# An antibody against a plasmid stabilization system protein

An arginine marked the site on the target, a plasmid stabilization system protein. It ended a short, charged helix, with a glutamate-bearing loop on one side and isoleucine-rich strands on the other.

Target sequence: MHIKPIRSDLEAYLREHNLTKKFQKAKIFFENNPFHPSLNTEILEPKERLIYSFRLDKKYRAIFIYIDTETIEIITLTNHYK

Starting antibody Fv: VH: QVQLVQSGAEVKKPGASVKVSCKASGYTSFIYITHWVRQAPGQGLEWMGRIHGIGGITKYAPRLQDRVTMTRDTSTSTVYMELSSLRSEDTAVYYCAREEFIGEYFSEYFEYWGQGTTVTVSS VL: DVVMTQSPLSLPVTLGQPASISCKSSQSLLFRKGNTYLNWFQQRPGQSPRRLIYKVSNRDSGVPDRFSGSGSGTDFTLKISRVEAEDVGVYYCMQSLEAPFTFGQGTRLEIK

Predicted complex (target, then binder):
């Protein structure tokens, strides 16, 4: 699995919330195994939208889509996940 | 609030292609899904497919998937629908409809609608 | 494809009286996590469609409370408790459980 380079506004978000190291750790886990237990990777409802998330920590999640079978794009970062 | 503005009416001959644009303006999320729905004269509504604003991922109705292409320009918040090999039965009003990621959830399907674009296919 | 069947297709109503529109799906619209993906739209003459109700019974923002949705599984109903002149138009149910998303044939509501 490959995470496409994230947008500059999302890099700024990571810095603003002190998430840069947490994101890099989550990226290593995700690119090795998207279903690593610490990530809690899941699909958002309704499933037809094909939008997924994984955890950065207890508070923050990354929201993503698959571009192809081996590549994802982070679409946003949030602390308001439900 | 989001406003969707579509390109103007088109008259085409059978076998041609048409490309309809749908531009979002006003306060929008950049995380959205745009759907296309058409309505033949005096008929009901038909879903044609959808495209993600980010990543450009598409899903088309099986009846149309060989003739329809959806693309987007993220810099202008514009989505395009192109229908090729036009037939008289493709004469319809074509609508774009959008859903957006609002805080924690996507809005439900077809929250915002464009004004419609009339496409007439005649010899 | 999921077939959506509306009845009646034509609905003349006296101002101030109730109206009821039935929608039936060819398969259950319940997703196994409890949500049911049935939606209602209104199309006034010469206008784009407008969402009224999503997930069976949730009114969209700005929709008057005289509109209500109900049903489960395969059988659904849109009710208007007191029809007003601005309610004239065509009403569609739509399933959003699986692609291709499909609409009912439409119900034309007219004031008699």

All structures and effects described here came from computation, not from experiment. The prefixes H: and L: mark the binder's heavy and light chains, each numbered sequentially, while target residues, such as that arginine, Arg49, carry no prefix. Each mutant was compared with its parent, the best design up to that point. Substitutions came in groups, so no outcome could be assigned to any one alone.

## The charged loop and helix

The first mutant combined H:Glu104Asp, L:Lys33Pro and L:Asn35Arg. In the parent, H:Glu104 lay against His80, L:Lys33 had no stable partner, and L:Asn35 hydrogen-bonded to Glu45. The predicted change in binding was a large decrease, and the parent stayed. The mutant could not be placed reliably on the target, so no contacts explained the result, although proline may have distorted CDR-L1.

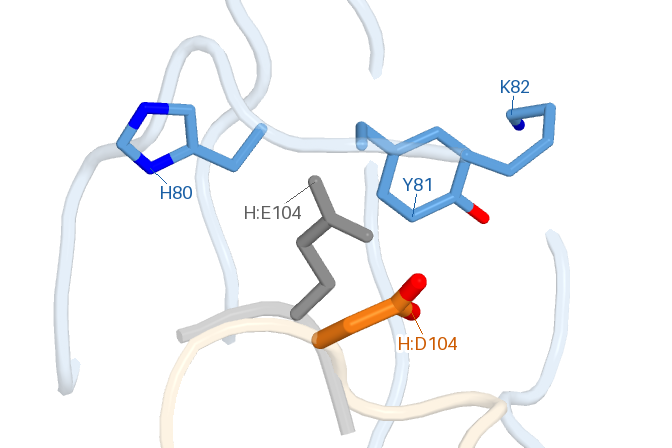
H:Glu104Asp is shown with the old side chain gray, the new one orange, and the target's His80, Tyr81 and Lys82 blue. The close-ups each come from a single predicted structure, whose polar contacts are dashed; the text follows the consensus of the predictions, so the two can differ.

Next came H:His52Tyr, L:Phe31Glu and L:Phe101Tyr. H:His52 had hydrogen-bonded to the Arg49 backbone and touched Ile51, L:Phe31 had covered Glu45 and Lys47, and L:Phe101 had rested on Glu48. Predicted affinity improved, and this mutant became the parent.

H:Tyr52 kept the histidine's contacts and reached Ile65. L:Tyr101 added a hydrogen bond to Glu48, which also gained a salt bridge from H:Arg50. Tyrosine offers both a ring for packing and a hydroxyl for bonding, and these gains probably outweighed the costs: L:Glu31 sat near the like-charged Glu45, which lost its hydrogen bonds to L:Asn35 and L:Tyr37.

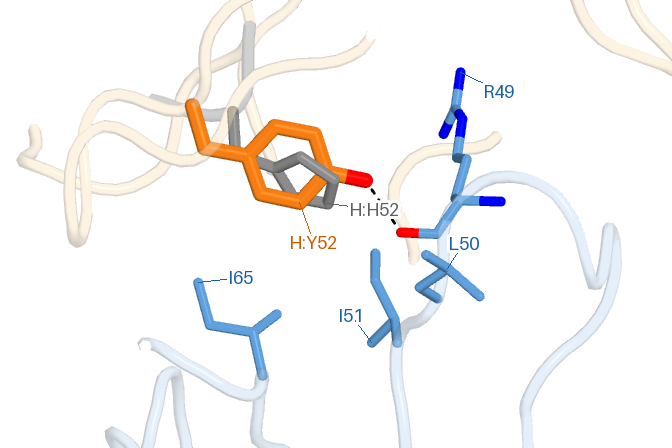
H:His52Tyr is shown with Arg49, Leu50, Ile51 and Ile65.

L:Arg32Ser, L:Tyr37Asp and L:Ser96Asp followed. L:Arg32 had formed a salt bridge with Glu45 but lay against the positive Lys47. L:Tyr37 had touched Pro46, and L:Ser96 had only grazed Pro46 and Glu48. Modelled recognition of the target was better than in the parent, and all three were carried forward.

L:Ser32 hydrogen-bonded to Glu45 and Lys47, L:Asp37 stayed on Pro46, and L:Asp96 formed a salt bridge with Arg49. L:Glu31 also gained a hydrogen bond to the Lys47 backbone. A more negative light chain probably suited the helix's lysine and arginine.

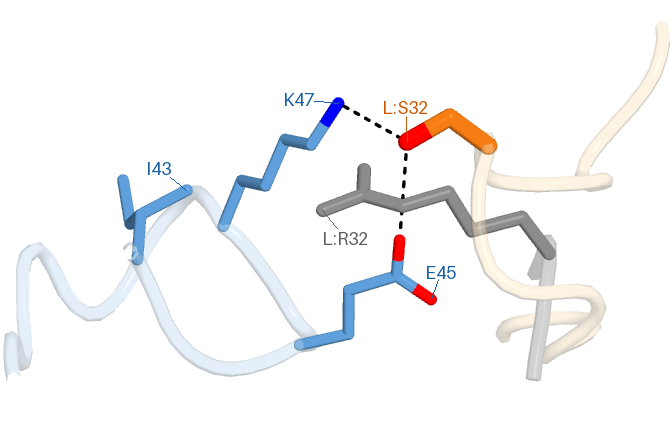
L:Arg32Ser is shown with Ile43, Glu45 and Lys47.

## The strands and the C-terminal tail

H:Phe30Tyr, H:Ile31Leu and H:Ile54Val lay opposite the strands. H:Phe30 had touched Arg7, H:Ile31 had touched Ile75, and H:Ile54 had met Ile65, Glu73 and Ile75. The mutant was predicted to be a better binder and became the parent.

H:Tyr30 kept Arg7, reached Ile75 and hydrogen-bonded to Glu73. H:Leu31 spread across Ile51, Ile65 and Ile75, while the smaller H:Val54 retained its predecessor's partners. Leucine branches farther from the backbone than isoleucine, which may have helped it cover this nonpolar patch.

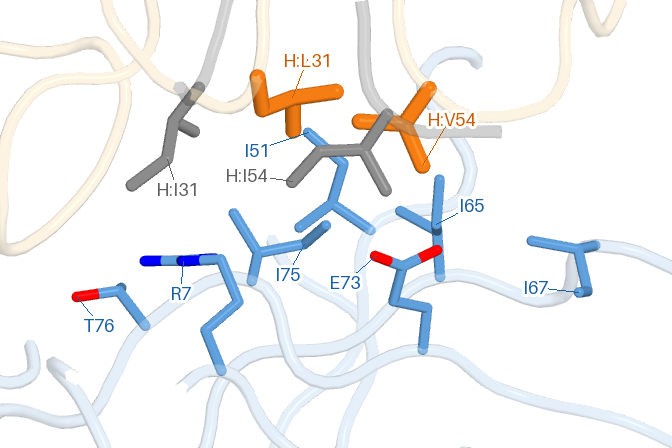
H:Ile54Val and H:Ile31Leu are shown with Ile51, Ile65, Glu73 and Ile75.

Another mutant carried H:Tyr105Asp, L:Lys55His and L:Ala99Leu. H:Tyr105 had leaned on Lys82, L:Lys55 had brushed Glu45, and L:Ala99 had sat against Glu48. Its computed grip was far looser, and it was dropped. H:Asp105 only skimmed the tail, L:His55 scarcely reached Glu48, and L:Leu99 found no lasting contact. L:Lys33 also lost a salt bridge with Glu42. Lost packing probably contributed, and aspartate made no salt bridge with Lys82 to replace the ring contact.

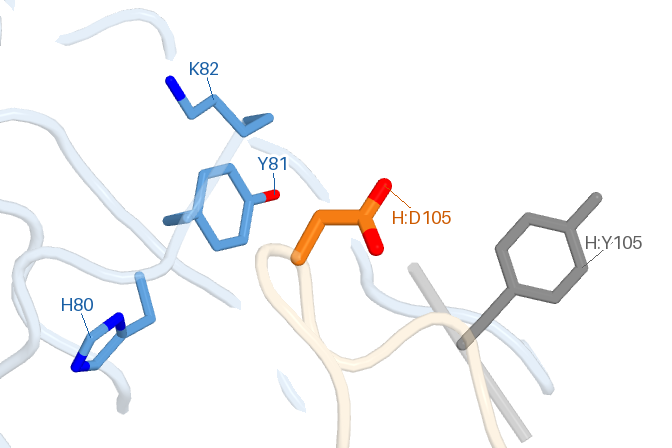
H:Tyr105Asp is shown with His80, Tyr81 and Lys82, the old binder overlaid on the new pose.

## Around Glu45, Glu48 and Arg49

H:Arg50Lys came with H:Glu104Asp and L:Gly34Asp. H:Arg50 had held Glu48 by both charge and backbone, H:Glu104 had touched His80, and L:Gly34 had just reached Glu45. Modelling suggested a large loss of affinity, so the parent remained. No dependable complex emerged. Lysine may have failed to reproduce arginine's bonding, or L:Asp34 may have repelled Glu45.

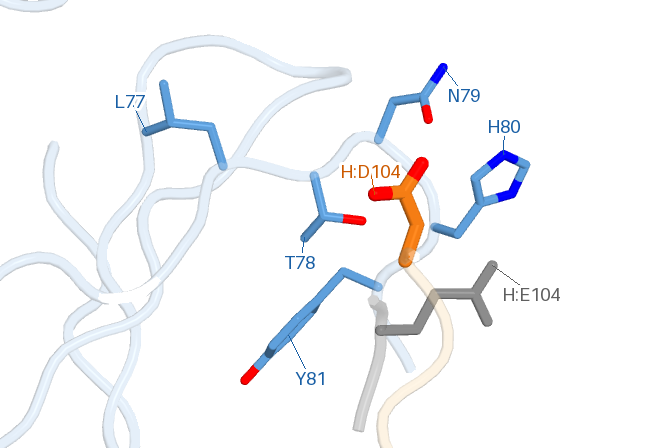
H:Glu104Asp is shown with Thr78, Asn79, His80 and Tyr81.

H:Val54Tyr, L:Glu31Arg and L:Gly34Thr were tried next. H:Val54 had nestled among Ile65, Glu73 and Ile75. L:Glu31 had lain along Glu45 to Lys47, bonding to the latter's backbone, and L:Gly34 had grazed Glu45. Predicted binding decreased sharply, and none was kept. The binder's position was too uncertain to show why, but crowding by tyrosine and repulsion between L:Arg31 and Lys47 were both plausible.

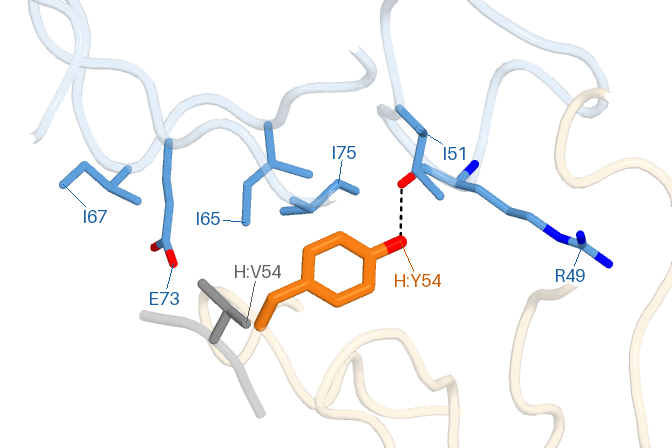
H:Val54Tyr is shown with Ile65, Ile67, Glu73 and Ile75.

The next mutant joined H:Leu31Val, L:Lys33Ile and L:Asp96Gln. H:Leu31 had covered the isoleucine patch, and L:Asp96 had paired with Arg49. L:Lys33 had by now acquired a salt bridge with Glu42 and hydrogen bonds to Glu45, Tyr81 and the Ile43 backbone. Computed affinity was greatly reduced, and the parent stood.

H:Val31 touched only Ile75, L:Ile33 touched only Glu45, and L:Gln96 hardly met Glu48 or Arg49. The salt bridge from H:Arg50 to Glu48 went too. Lost charge pairs and thinner nonpolar coverage probably outweighed some new heavy-chain packing around Arg49.

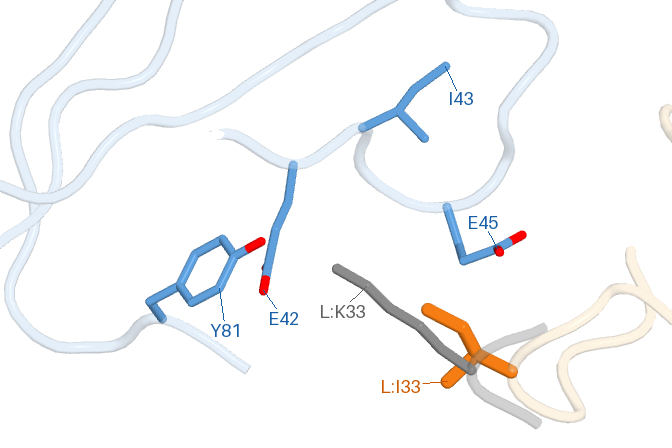
L:Lys33Ile is shown with Glu42, Ile43, Glu45 and Tyr81.

H:His35Tyr, H:Val54Leu and L:Lys33Tyr each added bulk. H:His35 had brushed Arg49, H:Val54 had sat on the strands, and L:Lys33 had linked the acidic loop with Tyr81. Predicted recognition was far poorer than in the parent, which was retained. No trustworthy placement was found, leaving the cause open, though a neutral tyrosine could not have replaced the salt bridge with Glu42.

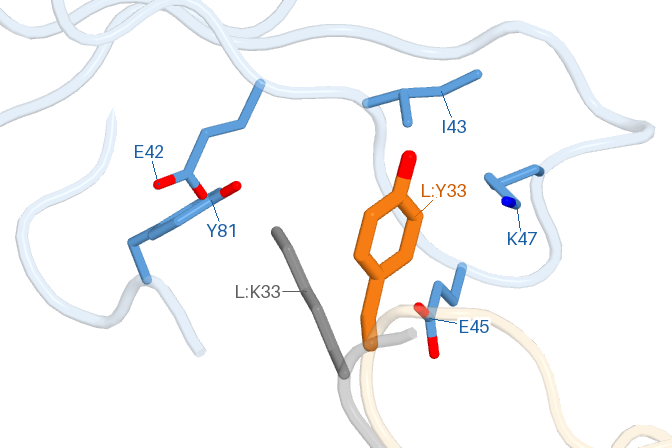
L:Lys33Tyr is overlaid on the parent's pose beside Glu42, Ile43, Glu45 and Tyr81.

## CDR-L1 and CDR-H3 around Pro46

H:Val54Ile was combined with L:Glu31Tyr and L:Ser32Thr. H:Val54 had contacted the strands, L:Glu31 had bonded to the Lys47 backbone, and L:Ser32 had held Glu45 through backbone and side chain. This was predicted to be a much worse binder and was set aside. It gave no reliable contacts to interpret. Because earlier parents had accommodated H:Ile54, the CDR-L1 substitutions seemed the likelier cause.

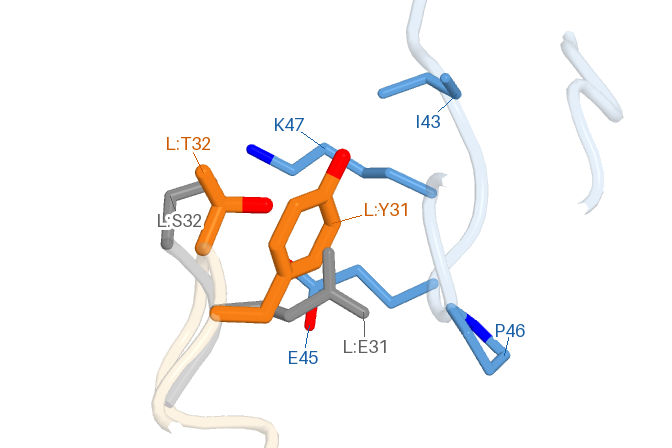
L:Glu31Tyr and L:Ser32Thr are overlaid on the parent's pose beside Glu45, Pro46 and Lys47.

Then came H:Phe106Trp, L:Glu31His and L:Ser32Arg. H:Phe106 had no persistent contact in this parent, whereas L:Glu31 and L:Ser32 bonded to Lys47 and Glu45, respectively. The modelled grip was much looser, and the parent stayed.

H:Trp106 reached Leu44, Pro46 and Ile51, but L:His31 touched only Glu45, L:Arg32 had no stable partner, and L:Lys33 lost its salt bridge with Glu42. Extra nonpolar contact apparently did not compensate for the disrupted polar network.

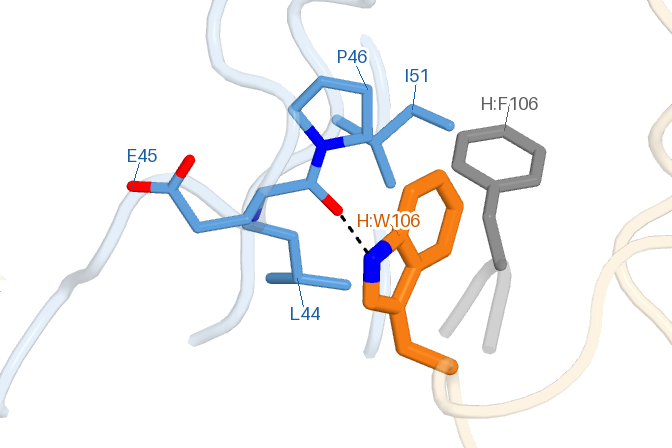
H:Phe106Trp is shown with Leu44, Pro46 and Ile51, the old binder overlaid on the new pose.

H:Glu99Asp, H:Phe106Ser and L:Gly34Val followed. H:Glu99 had formed a salt bridge with Arg49, H:Phe106 had lacked a regular partner, and L:Gly34 had skimmed Glu45. Modelling suggested that the binder lost much of its affinity, and the mutant was discarded. Its placement was uncertain. The shorter acid may have fallen short of Arg49, or the other substitutions may have altered the shapes of their loops.

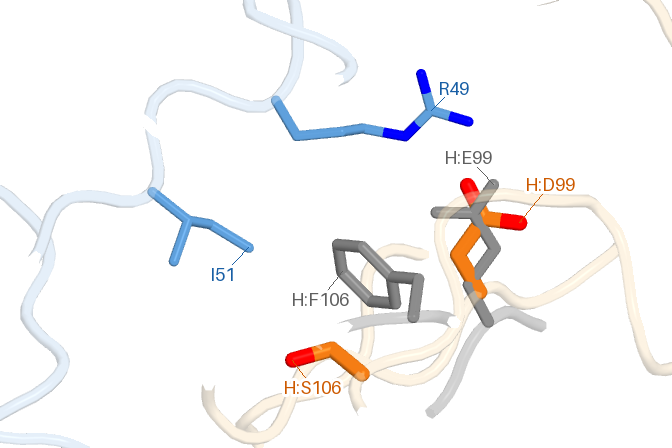
H:Phe106Ser and H:Glu99Asp are overlaid on the parent's pose beside Arg49 and Ile51.

## The tyrosines facing the helix and strands

H:Tyr52Ala came with L:Ser32Arg and L:Glu98Asp. H:Tyr52 had spanned the Arg49 backbone and Ile65, L:Ser32 had bonded to Glu45, and L:Glu98 had lightly touched Glu48. Computed binding fell steeply, and the parent was kept. No well-defined complex was available to explain this, although alanine lacks both the reach and the hydroxyl of tyrosine.

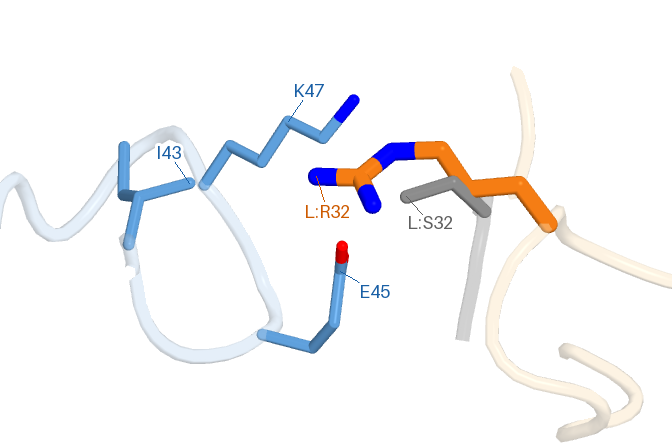
L:Ser32Arg is shown with Ile43, Glu45 and Lys47.

Another mutant carried H:Tyr52Asn, H:Ile57Val and L:Tyr101Lys. H:Tyr52 had engaged Arg49 and Ile65, H:Ile57 had rested on Ile67, and L:Tyr101 had lain against Glu48 and Arg49, hydrogen-bonding to both. Predicted affinity was much reduced, and none was adopted.

H:Asn52 kept Ile65 but lost the backbone bond, H:Val57 kept Ile67, and H:Tyr30 lost its bond to Glu73. L:Lys101 gained a salt bridge with Glu48 but sat near the like-charged Arg49. A neutral polar group probably suited these adjacent opposite charges better.

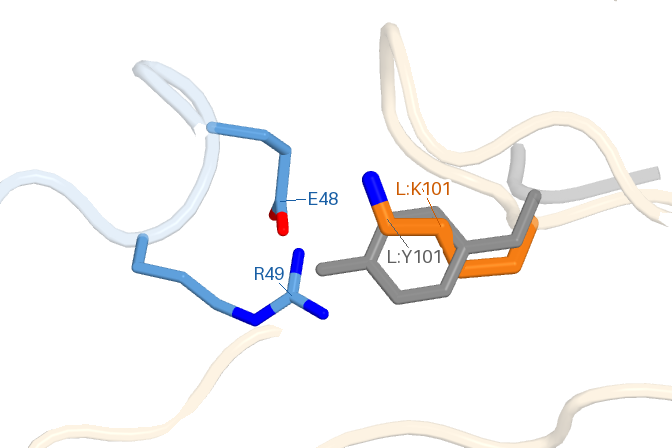
L:Tyr101Lys is shown with Glu48 and Arg49.

H:Tyr30Phe was tried with L:Glu31Tyr and L:Ala99Ser. H:Tyr30 had touched Arg7 and Ile75 and bonded to Glu73, L:Glu31 had run along Glu45 to Lys47, and L:Ala99 had met Glu48. Modelled recognition was far poorer, and the parent remained.

L:Ser99 still met Glu48, but H:Phe30 kept only Arg7 and L:Tyr31 only Glu45. L:Ser32 lost its bonds to Glu45, and H:Val54 lost Ile75. Weakening at both the strands and the loop was the likely reason.

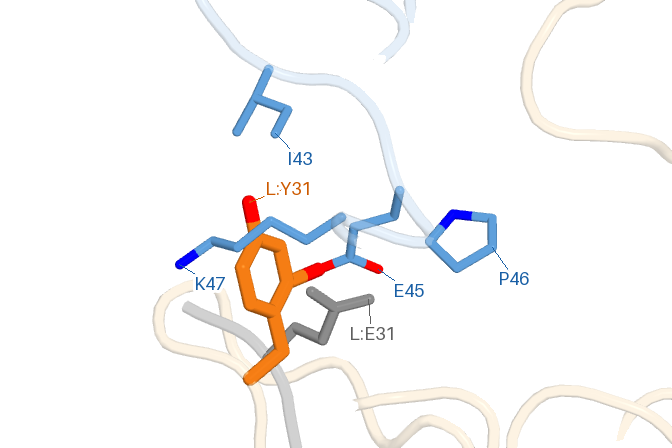
L:Glu31Tyr is shown with Ile43, Glu45, Pro46 and Lys47.

## The whole interface

The best design was the fourth mutant, predicted to bind far better than the start and modelled with a confident interface. It carried H:Phe30Tyr, H:Ile31Leu, H:His52Tyr, H:Ile54Val, L:Phe31Glu, L:Arg32Ser, L:Tyr37Asp, L:Ser96Asp and L:Phe101Tyr.

Final sequence: VH: QVQLVQSGAEVKKPGASVKVSCKASGYTSYLYITHWVRQAPGQGLEWMGRIYGVGGITKYAPRLQDRVTMTRDTSTSTVYMELSSLRSEDTAVYYCAREEFIGEYFSEYFEYWGQGTTVTVSS VL: DVVMTQSPLSLPVTLGQPASISCKSSQSLLESKGNTDLNWFQQRPGQSPRRLIYKVSNRDSGVPDRFSGSGSGTDFTLKISRVEAEDVGVYYCMQDLEAPYTFGQGTRLEIK

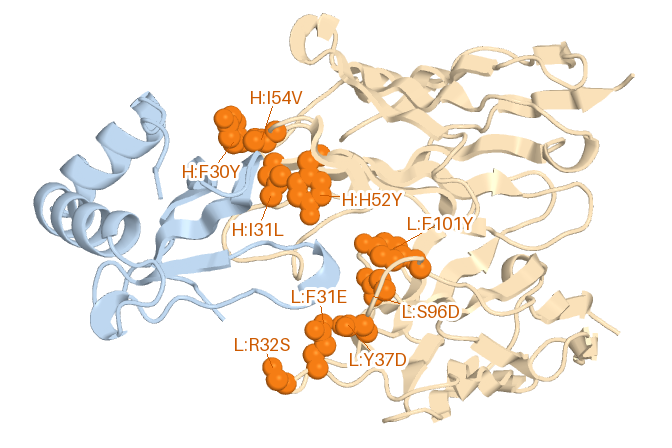
The final complex is shown with the target pale blue, the binder pale orange, and side chains that differ from the start as orange spheres.

At the helix, the predictions favored complementary charges: H:Glu99 and L:Asp96 for Arg49, and H:Arg50 for Glu48. Neutral tyrosines completed this region, with L:Tyr101 bonding to both target residues and H:Tyr52 to the Arg49 backbone. Along the loop, they favored a polar CDR-L1, with L:Lys33 reaching Glu42, the small L:Ser32 and L:Asn35 holding Glu45, and L:Glu31 meeting the Lys47 backbone.

On the strands, they favored moderately sized aliphatic side chains at H:Leu31, H:Val54 and H:Ile57, bordered by H:Tyr30 bonding to Glu73. At the tail, they favored keeping H:Glu104 against His80 and the ring of H:Tyr105 against Lys82.

Within the limits of grouped substitutions, the predictions argued against removing the final design's salt bridges, placing positive charge beside Lys47 or Arg49, adding bulk at H:Val54 or within CDR-L1, and trading the polar network for nonpolar contact elsewhere.